# Mutating a nanobody against phage baseplate assembly protein V

The target is phage baseplate assembly protein V from Pseudomonadota, possibly a single domain of it: MSAAPFFGKYRGTVVNNIDPLQIGRIQAMVPDVAGLIPSSWAMPCVPVAGINMGVFTVPPIGAGVWMEFERGDPDYPIWVGGYWGSAAETPLLAHAVPPGL

The starting nanobody, numbered sequentially like the target: QVQLVESGGGSVQAGGSLRLSCAASGSTSSILLVGWFRQAPGKEREGVAALLIGVGKPYYADSVKGRFTVSLDNAKNTVYLQMNSLKPEDTALYYCAAFTSPDNRGSSLDRFDYWGQGTQVTVSA

Backbone model:
Amino acid sequence: MSAAPFFGKYRGTVVNNIDPLQIGRIQAMVPDVAGLIPSSWAMPCVPVAGINMGVFTVPPIGAGVWMEFERGDPDYPIWVGGYWGSAAETPLLAHAVPPGL
Amino acid sequence: QVQLVESGGGSVQAGGSLRLSCAASGSTSSILLVGWFRQAPGKEREGVAALLIGVGKPYYADSVKGRFTVSLDNAKNTVYLQMNSLKPEDTALYYCAAFTSPDNRGSSLDRFDYWGQGTQVTVSA
Repeated sequence: MSAAPFFGKYRGTVVNNIDPLQIGRIQAMVPDVAGLIPSSWAMPCVPVAGINMGVFTVPPIGAGVWMEFERGDPDYPIWVGGYWGSAAETPLLAHAVPPGL
Repeated sequence: QVQLVESGGGSVQAGGSLRLSCAASGSTSSILLVGWFRQAPGKEREGVAALLIGVGKPYYADSVKGRFTVSLDNAKNTVYLQMNSLKPEDTALYYCAAFTSPDNRGSSLDRFDYWGQGTQVTVSA
């Protein structure tokens, strides 16, 4: 073991979501890990995947994503979910008046 | 096929201000992120600021936060670096760089695939 690993979740922002391998990878800015250099291609962590089966979603550029690193190695990023940075970013329907008024 | 041209460098005394420009031409719609980097003699190139073009989110190195501001003029395809409260340690050759299309396959060092020629900033005590 040579350098301190990056365990746990780190906040990222999507900067590239057009994966030439078409397997749902993204590149993100992760300032706490790599400063101003975008990450390598981050593998998606999806709820389920198999041959011709699974959930295929890709966050838009500018979206908040939670980043992890395989065995803490910053060269092997994974994006594992999304987050909203403010109420203004959330879906409008999340704040709608419930039915029954 | 992106070309980047920096301008606005020069000499100022400490505490002064300069605004650098990075004019982009060619396939500019492919640019996703613009970074500003600097290199002082005998030192390695370091990141200074970056701007995520579509959403306008800026990033700054700790050494320049509160003093430098990055911005975009869409009409001119130009990214600016406003440098206030300049210090002698800000003396360097300043480059802009573009992170472009999904075909970018470089390592972490090569992720910015287009670079300008650089513009010199000199801050005297």

All structures and binding changes here come from computer prediction, not from lab measurement.

1. The first variant makes L33F in CDR1 and V55A in CDR2, where L33 rests against the target's P38 and V55 against its G62. Built into the template (the best design so far, for now the starting nanobody), the pair is predicted to loosen binding. F33 reaches the target's V15 and M29 as well as P38, but A55 only grazes G62, and the binder's Y59 loses the target's L36. The bulkier ring may disturb its neighbors, or the shorter alanine may give up a useful contact.

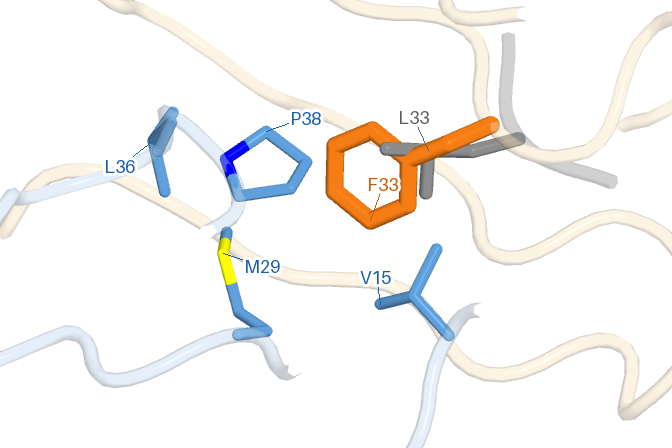
L33F beside the target's V15, M29, L36 and P38, with the old side chain in gray, the new one in orange and target residues in blue. Dashes in these pictures mark polar contacts in a single prediction; the text follows the consensus of the predictions, so the two can differ.

2. Next come Y59G in CDR2 and F99A in CDR3. Y59 hydrogen-bonds to the target's T13 and lies against M29, P31 and L36, while F99 covers the target's V15, N16, Q27 and P38. Predicted binding goes down sharply. The variant cannot be placed on the target with confidence, probably because removing both rings strips away much of the buried surface.

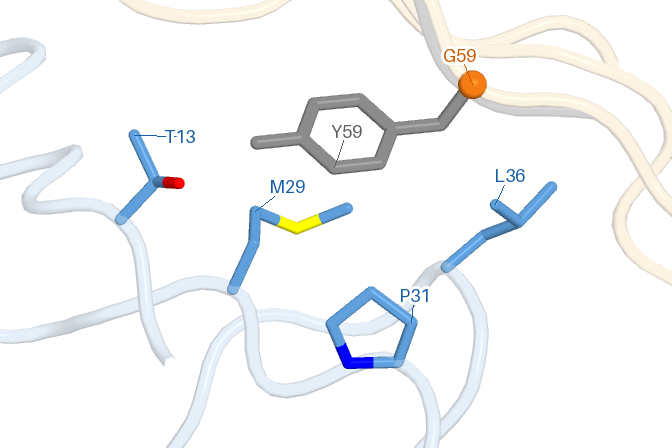
Y59G, superimposed on the template's pose, with the target's T13, M29, P31 and L36.

3. L33G removes the side chain that meets the target's P38, and P102T replaces a CDR3 proline that touches the target's I18. The modelled result is severely impaired binding. G33 keeps no lasting contact and T102 just brushes the target's Q27 and W41, although the binder's D103 gains a salt bridge to the target's R25. Lost hydrophobic contact and floppier loops could both contribute.

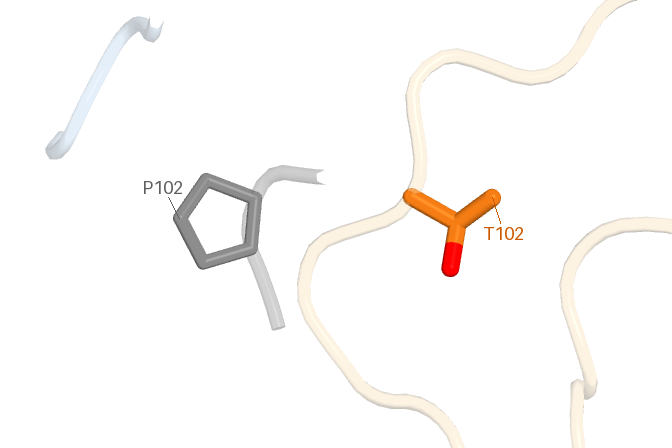
P102T, with the earlier binder superimposed on the new pose and no target residue near enough to draw.

4. F99V and F112L swap two CDR3 rings for aliphatic side chains. F99 spans the target's V15, N16, Q27 and P38, and F112 sits against its I37 and P38. For this binder, the pair is expected to hinder binding. V99 holds only N16 and L112 only P38. A new salt bridge from the binder's R111 to the target's D75 apparently cannot make up for the reduced coverage.

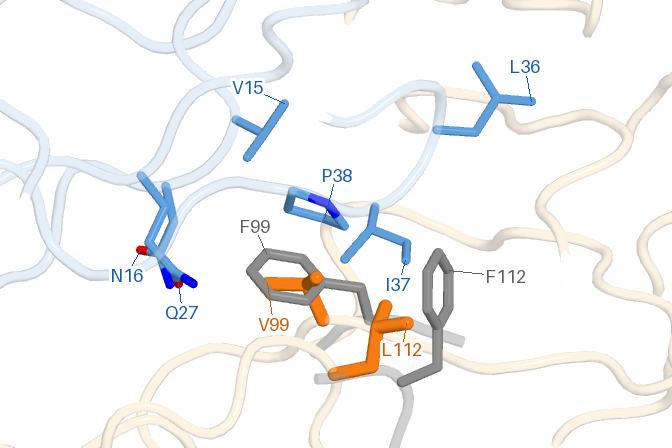
F99V and F112L with the target's V15, N16, Q27, L36, I37 and P38.

5. L32N changes a CDR1 leucine that leans on the target's N16, and D103S changes a CDR3 aspartate with no regular partner on the target. Predicted binding after these mutations is stronger, and both enter the template. N32 hydrogen-bonds to the backbone of the target's V15, while S103 lightly touches Q27. A polar side chain plausibly suits this exposed backbone better than leucine does, though removing the aspartate's charge may matter too.

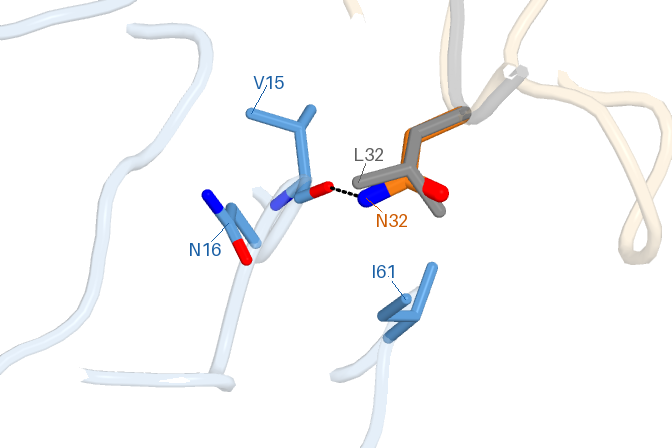
L32N with the target's V15, N16 and I61.

6. Y59D puts an acid in place of the tyrosine that contacts the target's T13, M29, P31 and L36. It comes with S108I, at a CDR3 position that stays clear of the target. The computed effect on binding is strongly unfavorable. D59 still meets M29 and L36 but loses P31 and the hydrogen bond to T13, and I108 finds no partner. A charge is likely a poor match for this largely nonpolar patch.

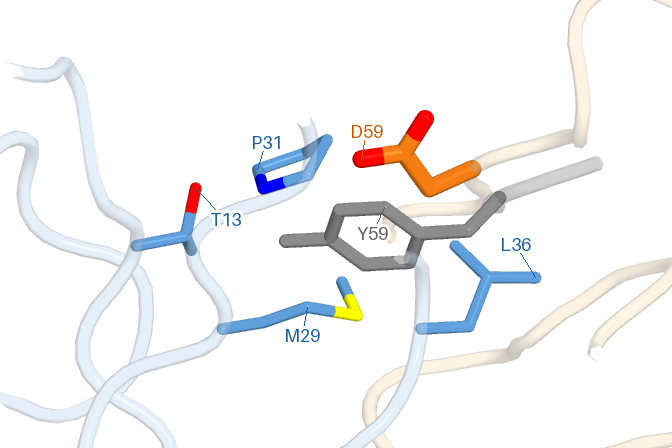
Y59D with the target's T13, M29, P31 and L36.

7. R111K and F112I alter neighbors in CDR3. R111 runs along the target's loop from I37 to S40, and F112 shares I37 and P38 with it. Introduced into the template, the two mutations loosen predicted binding. K111 makes no consistent contact, and I112 scarcely reaches P38. Lysine keeps the charge, so the loop seems to need something more, perhaps the broad, flat groups of arginine and phenylalanine.

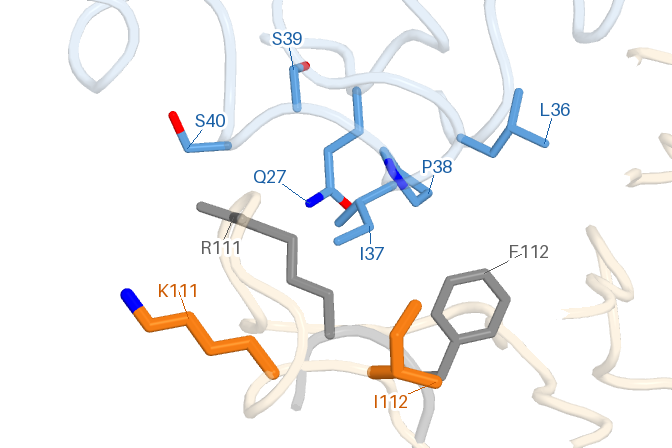
R111K and F112I with the target's Q27 and L36 through S40.

8. In the template, L33 touches the target's M29 and P38, and Y59 bridges its T13, M29, P31 and L36. With L33P and Y59L, modelled binding drops steeply. P33 keeps only M29, L59 keeps T13 and M29 without the hydrogen bond, and the binder's N32 and K57 lose their bonds to the target's V15 and T13. Proline may distort CDR1, while leucine appears unable to cover the tyrosine's whole patch.

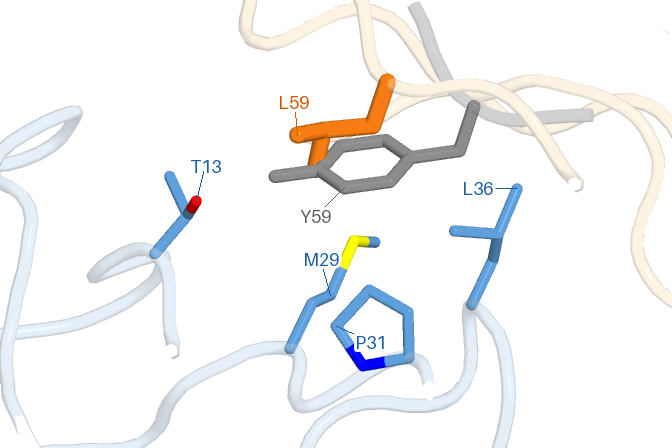
Y59L with the target's T13, M29, P31 and L36.

9. F99L replaces the ring over the target's V15, N16, Q27 and P38, while F112Y adds a hydroxyl to the ring beside its I37 and P38. The prediction is essentially unaltered binding, and the template stays as it is. L99 retains only V15. Y112 keeps P38 and trades the I37 contact for a hydrogen bond to the backbone of the target's L36. A gain at one position may be offsetting a loss at the other.

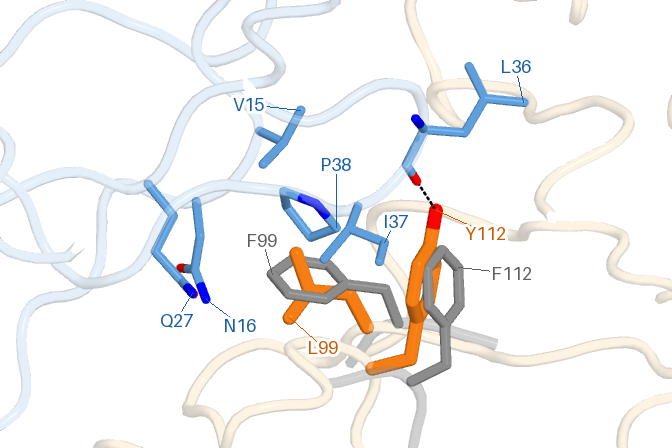
F99L and F112Y with the target's V15, N16, Q27, L36, I37 and P38.

10. F99L now appears with N32S, which shortens the side chain bonded to the backbone of the target's V15. In this binder, the combination is predicted to hinder binding. S32 preserves that bond, but L99 touches only the target's V15 and P38, giving up the phenylalanine's contacts with N16 and Q27. This fits the idea that leucine carries a cost that Y112 masked in variant 9, although the serine could share the blame.

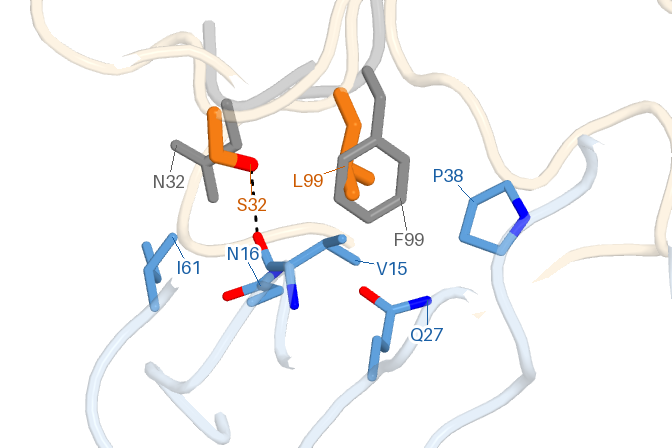
F99L and N32S with the target's V15, N16, Q27, P38 and I61.

11. S101N and N104F both lie in CDR3, where S101 hydrogen-bonds to the target's N16 and N104 has no stable contact. Binding after this pair is computed to be weaker. N101 loses the bond and merely skims the target's N16 and I18, and F104 stays off the target. Serine's short reach may be what places its hydrogen bond correctly.

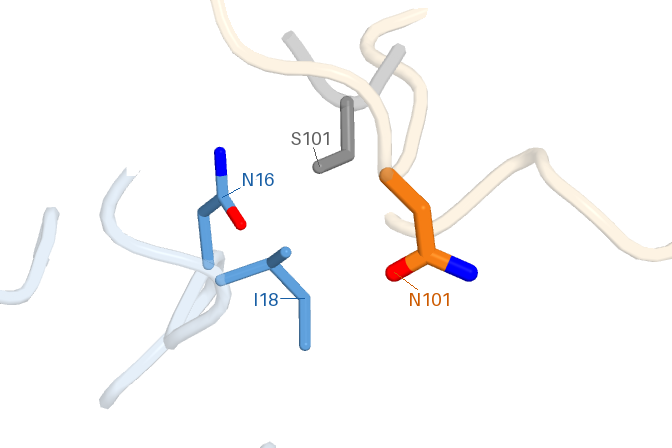
S101N with the target's N16 and I18.

12. F99Q makes the side chain over the target's V15, N16, Q27 and P38 polar, and L109V shortens a CDR3 leucine that grazes the target's I37. The predicted effect on binding is unfavorable. Q99 forms a hydrogen bond to Q27 but loses the ring's other contacts, and V109 falls away from the target. One polar bond seems a poor exchange for broad aromatic contact.

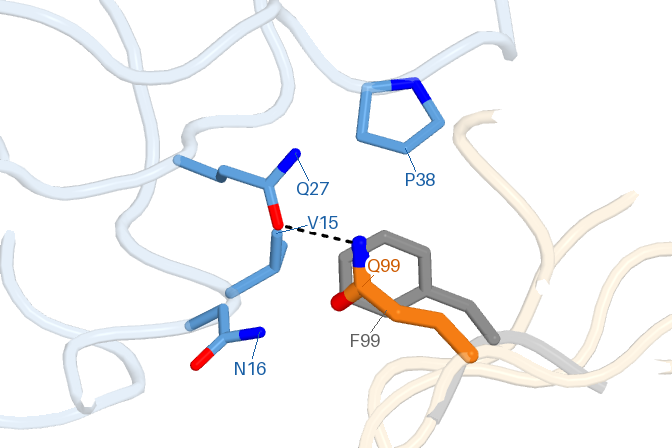
F99Q with the target's V15, N16, Q27 and P38.

13. Y59V takes a tyrosine away from the target's T13, M29, P31 and L36, while S101Y installs one where serine bonds to the target's N16. Added to the template, they are predicted to loosen binding greatly. Y101 lies against the target's N16 and I18 and bonds to the I18 backbone. V59, however, holds only M29 and L36, and the binder's K57 loses its bond to T13. The damage around position 59 probably outweighs anything gained at 101.

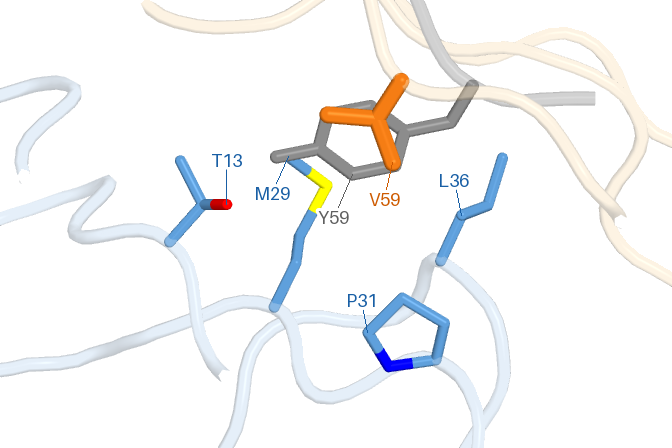
Y59V with the target's T13, M29, P31 and L36.

14. Y59F removes just the hydroxyl from the tyrosine bonded to the target's T13, and F112V shrinks the side chain against its I37 and P38. Expected binding goes down. F59 touches T13 and M29 but loses the bond along with P31 and L36, and V112 makes only glancing contact with I37. The decline is milder than in the variants with no ring at 59, hinting that the ring itself is useful, though the accompanying mutations differ.

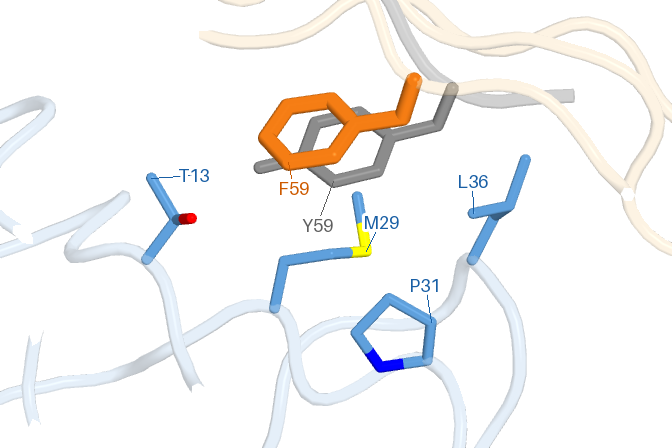
Y59F with the target's T13, M29, P31 and L36.

15. F99E and F112W change the two phenylalanines that meet at the target's P38, the first also covering V15, N16 and Q27 and the second I37. Modelling gives heavily impaired binding. No reliable bound arrangement emerges, so there are no new contacts to read. Burying a charge at 99 is likely costly, and tryptophan may be too large for 112.

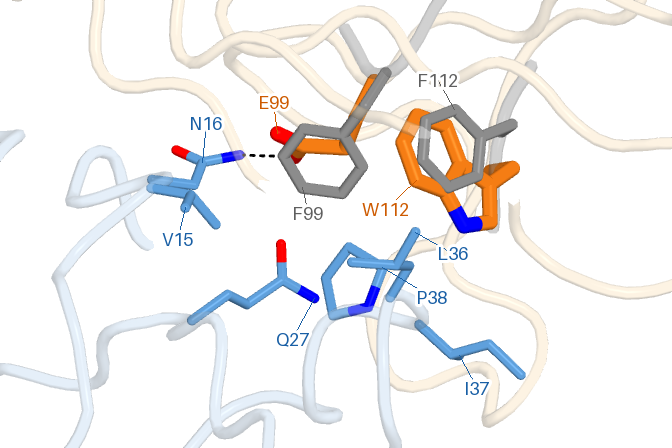
F99E and F112W with the target's V15, N16, Q27, L36, I37 and P38.

16. S101L replaces the serine bonded to the target's N16, and F112R replaces the ring against its I37 and P38. For this binder, the pair is predicted to hinder binding badly. The position of the nanobody on the target becomes uncertain. The chemistry looks mismatched at both sites, with a greasy side chain facing a polar partner and a charged one facing nonpolar partners.

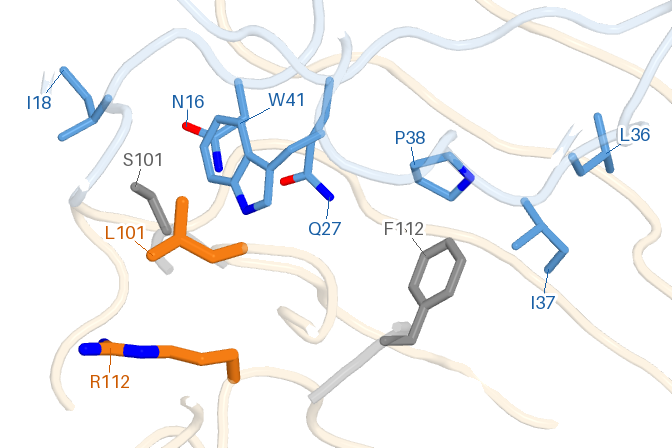
S101L and F112R, superimposed on the template's pose, with target residues including N16, I18, I37 and P38.

17. A50F and L52D fall in CDR2, where A50 is in faint contact with the target's M29 and L36, and L52 nestles against its V15 and I61. Predicted binding after these mutations is far weaker. The model settles on no trustworthy complex. Phenylalanine may not fit in the alanine's space, and aspartate would be hard to bury between two hydrophobic residues.

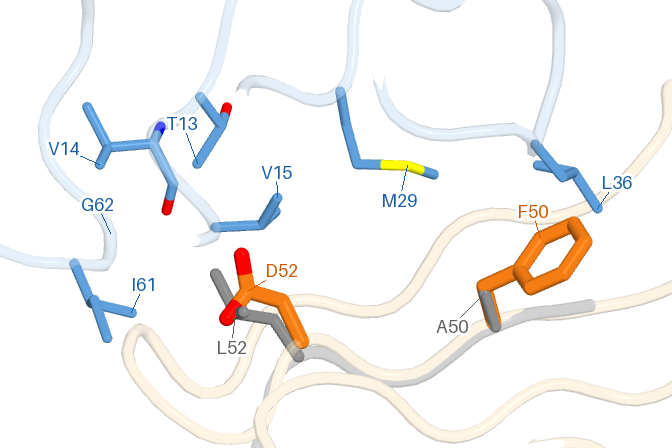
L52D and A50F, superimposed on the template's pose, with target residues including V15, M29, L36 and I61.

18. Y59I and R111H alter two broad contacts, the tyrosine's with the target's T13, M29, P31 and L36 and the arginine's with its I37 through S40. The modelled effect on binding is highly unfavorable. I59 touches only T13 and M29, H111 hardly reaches I37, and the binder's Y59 and K57 hydrogen bonds to T13 are both gone. Both replacements are probably too short to do the original jobs.

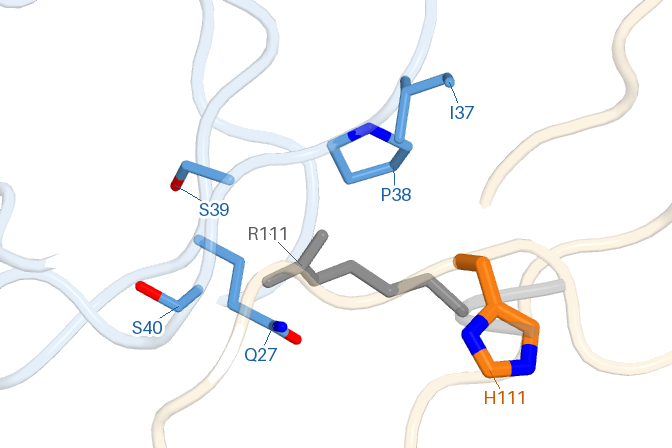
R111H with the target's Q27 and I37 through S40.

19. R105G removes a CDR3 arginine with no persistent target contact, and F112Y adds a hydroxyl to the ring beside the target's I37 and P38. Engineered into the template, they tighten predicted binding, and both are kept. As in variant 9, Y112 holds P38 and bonds to the backbone of the target's L36, this time with F99 in place. The binder's L109 now presses against the target's I37, while framework residue F37 loses it. The new hydrogen bond is a plausible cause, but an indirect effect from G105, which stays off the target, cannot be excluded.

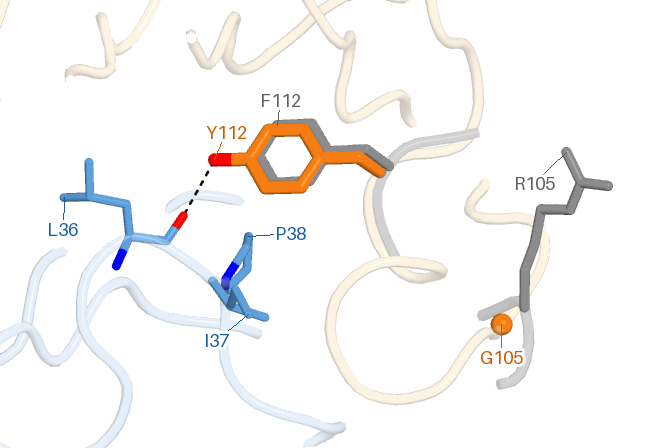
F112Y and R105G with the target's L36, I37 and P38.

The best design overall is variant 19, which carries L32N, D103S, R105G and F112Y. It is predicted to bind far better than the starting nanobody, with a confidently modelled interface.

Its sequence: QVQLVESGGGSVQAGGSLRLSCAASGSTSSINLVGWFRQAPGKEREGVAALLIGVGKPYYADSVKGRFTVSLDNAKNTVYLQMNSLKPEDTALYYCAAFTSPSNGGSSLDRYDYWGQGTQVTVSA

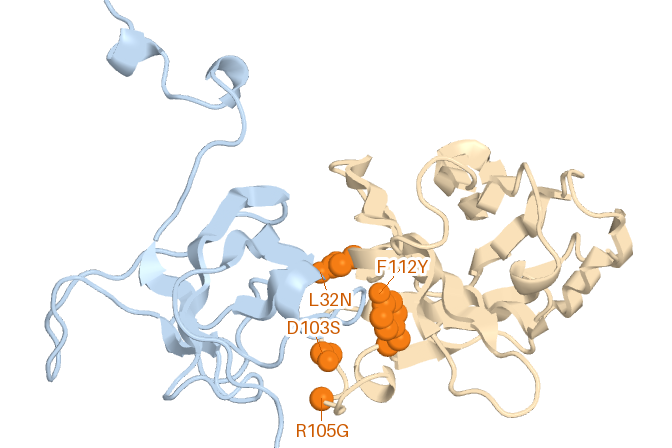
The final complex, with the target in pale blue, the binder in pale orange and the side chains that differ from the start as orange spheres.

So what does this target want? Every variant changes two positions, so the preferences are inferred, but the predictions favor three aromatic anchors on the binder. Tyrosine at 59 covers the target's M29, P31 and L36 and bonds to T13. Phenylalanine at 99 spans the target's V15, N16, Q27 and P38. Tyrosine at 112 rests on the target's P38 and bonds to the L36 backbone.

Around these anchors, the predictions favor binder leucines at 33, 52 and 109 for the target's nonpolar M29, P38, V15, I61 and I37, and arginine at 111 along the target's P38 to S40. Polar binder residues supply further hydrogen bonds: N32 to the target's V15 backbone, K57 to its T13 and S101 to its N16.

The predictions argue against shrinking the anchors, placing charges at binder positions 52, 59, 99 or 112, and putting glycine or proline at 33. They also discourage shortening R111 or enlarging S101. A new hydrogen bond looks most useful when the broad aromatic contacts stay in place around it.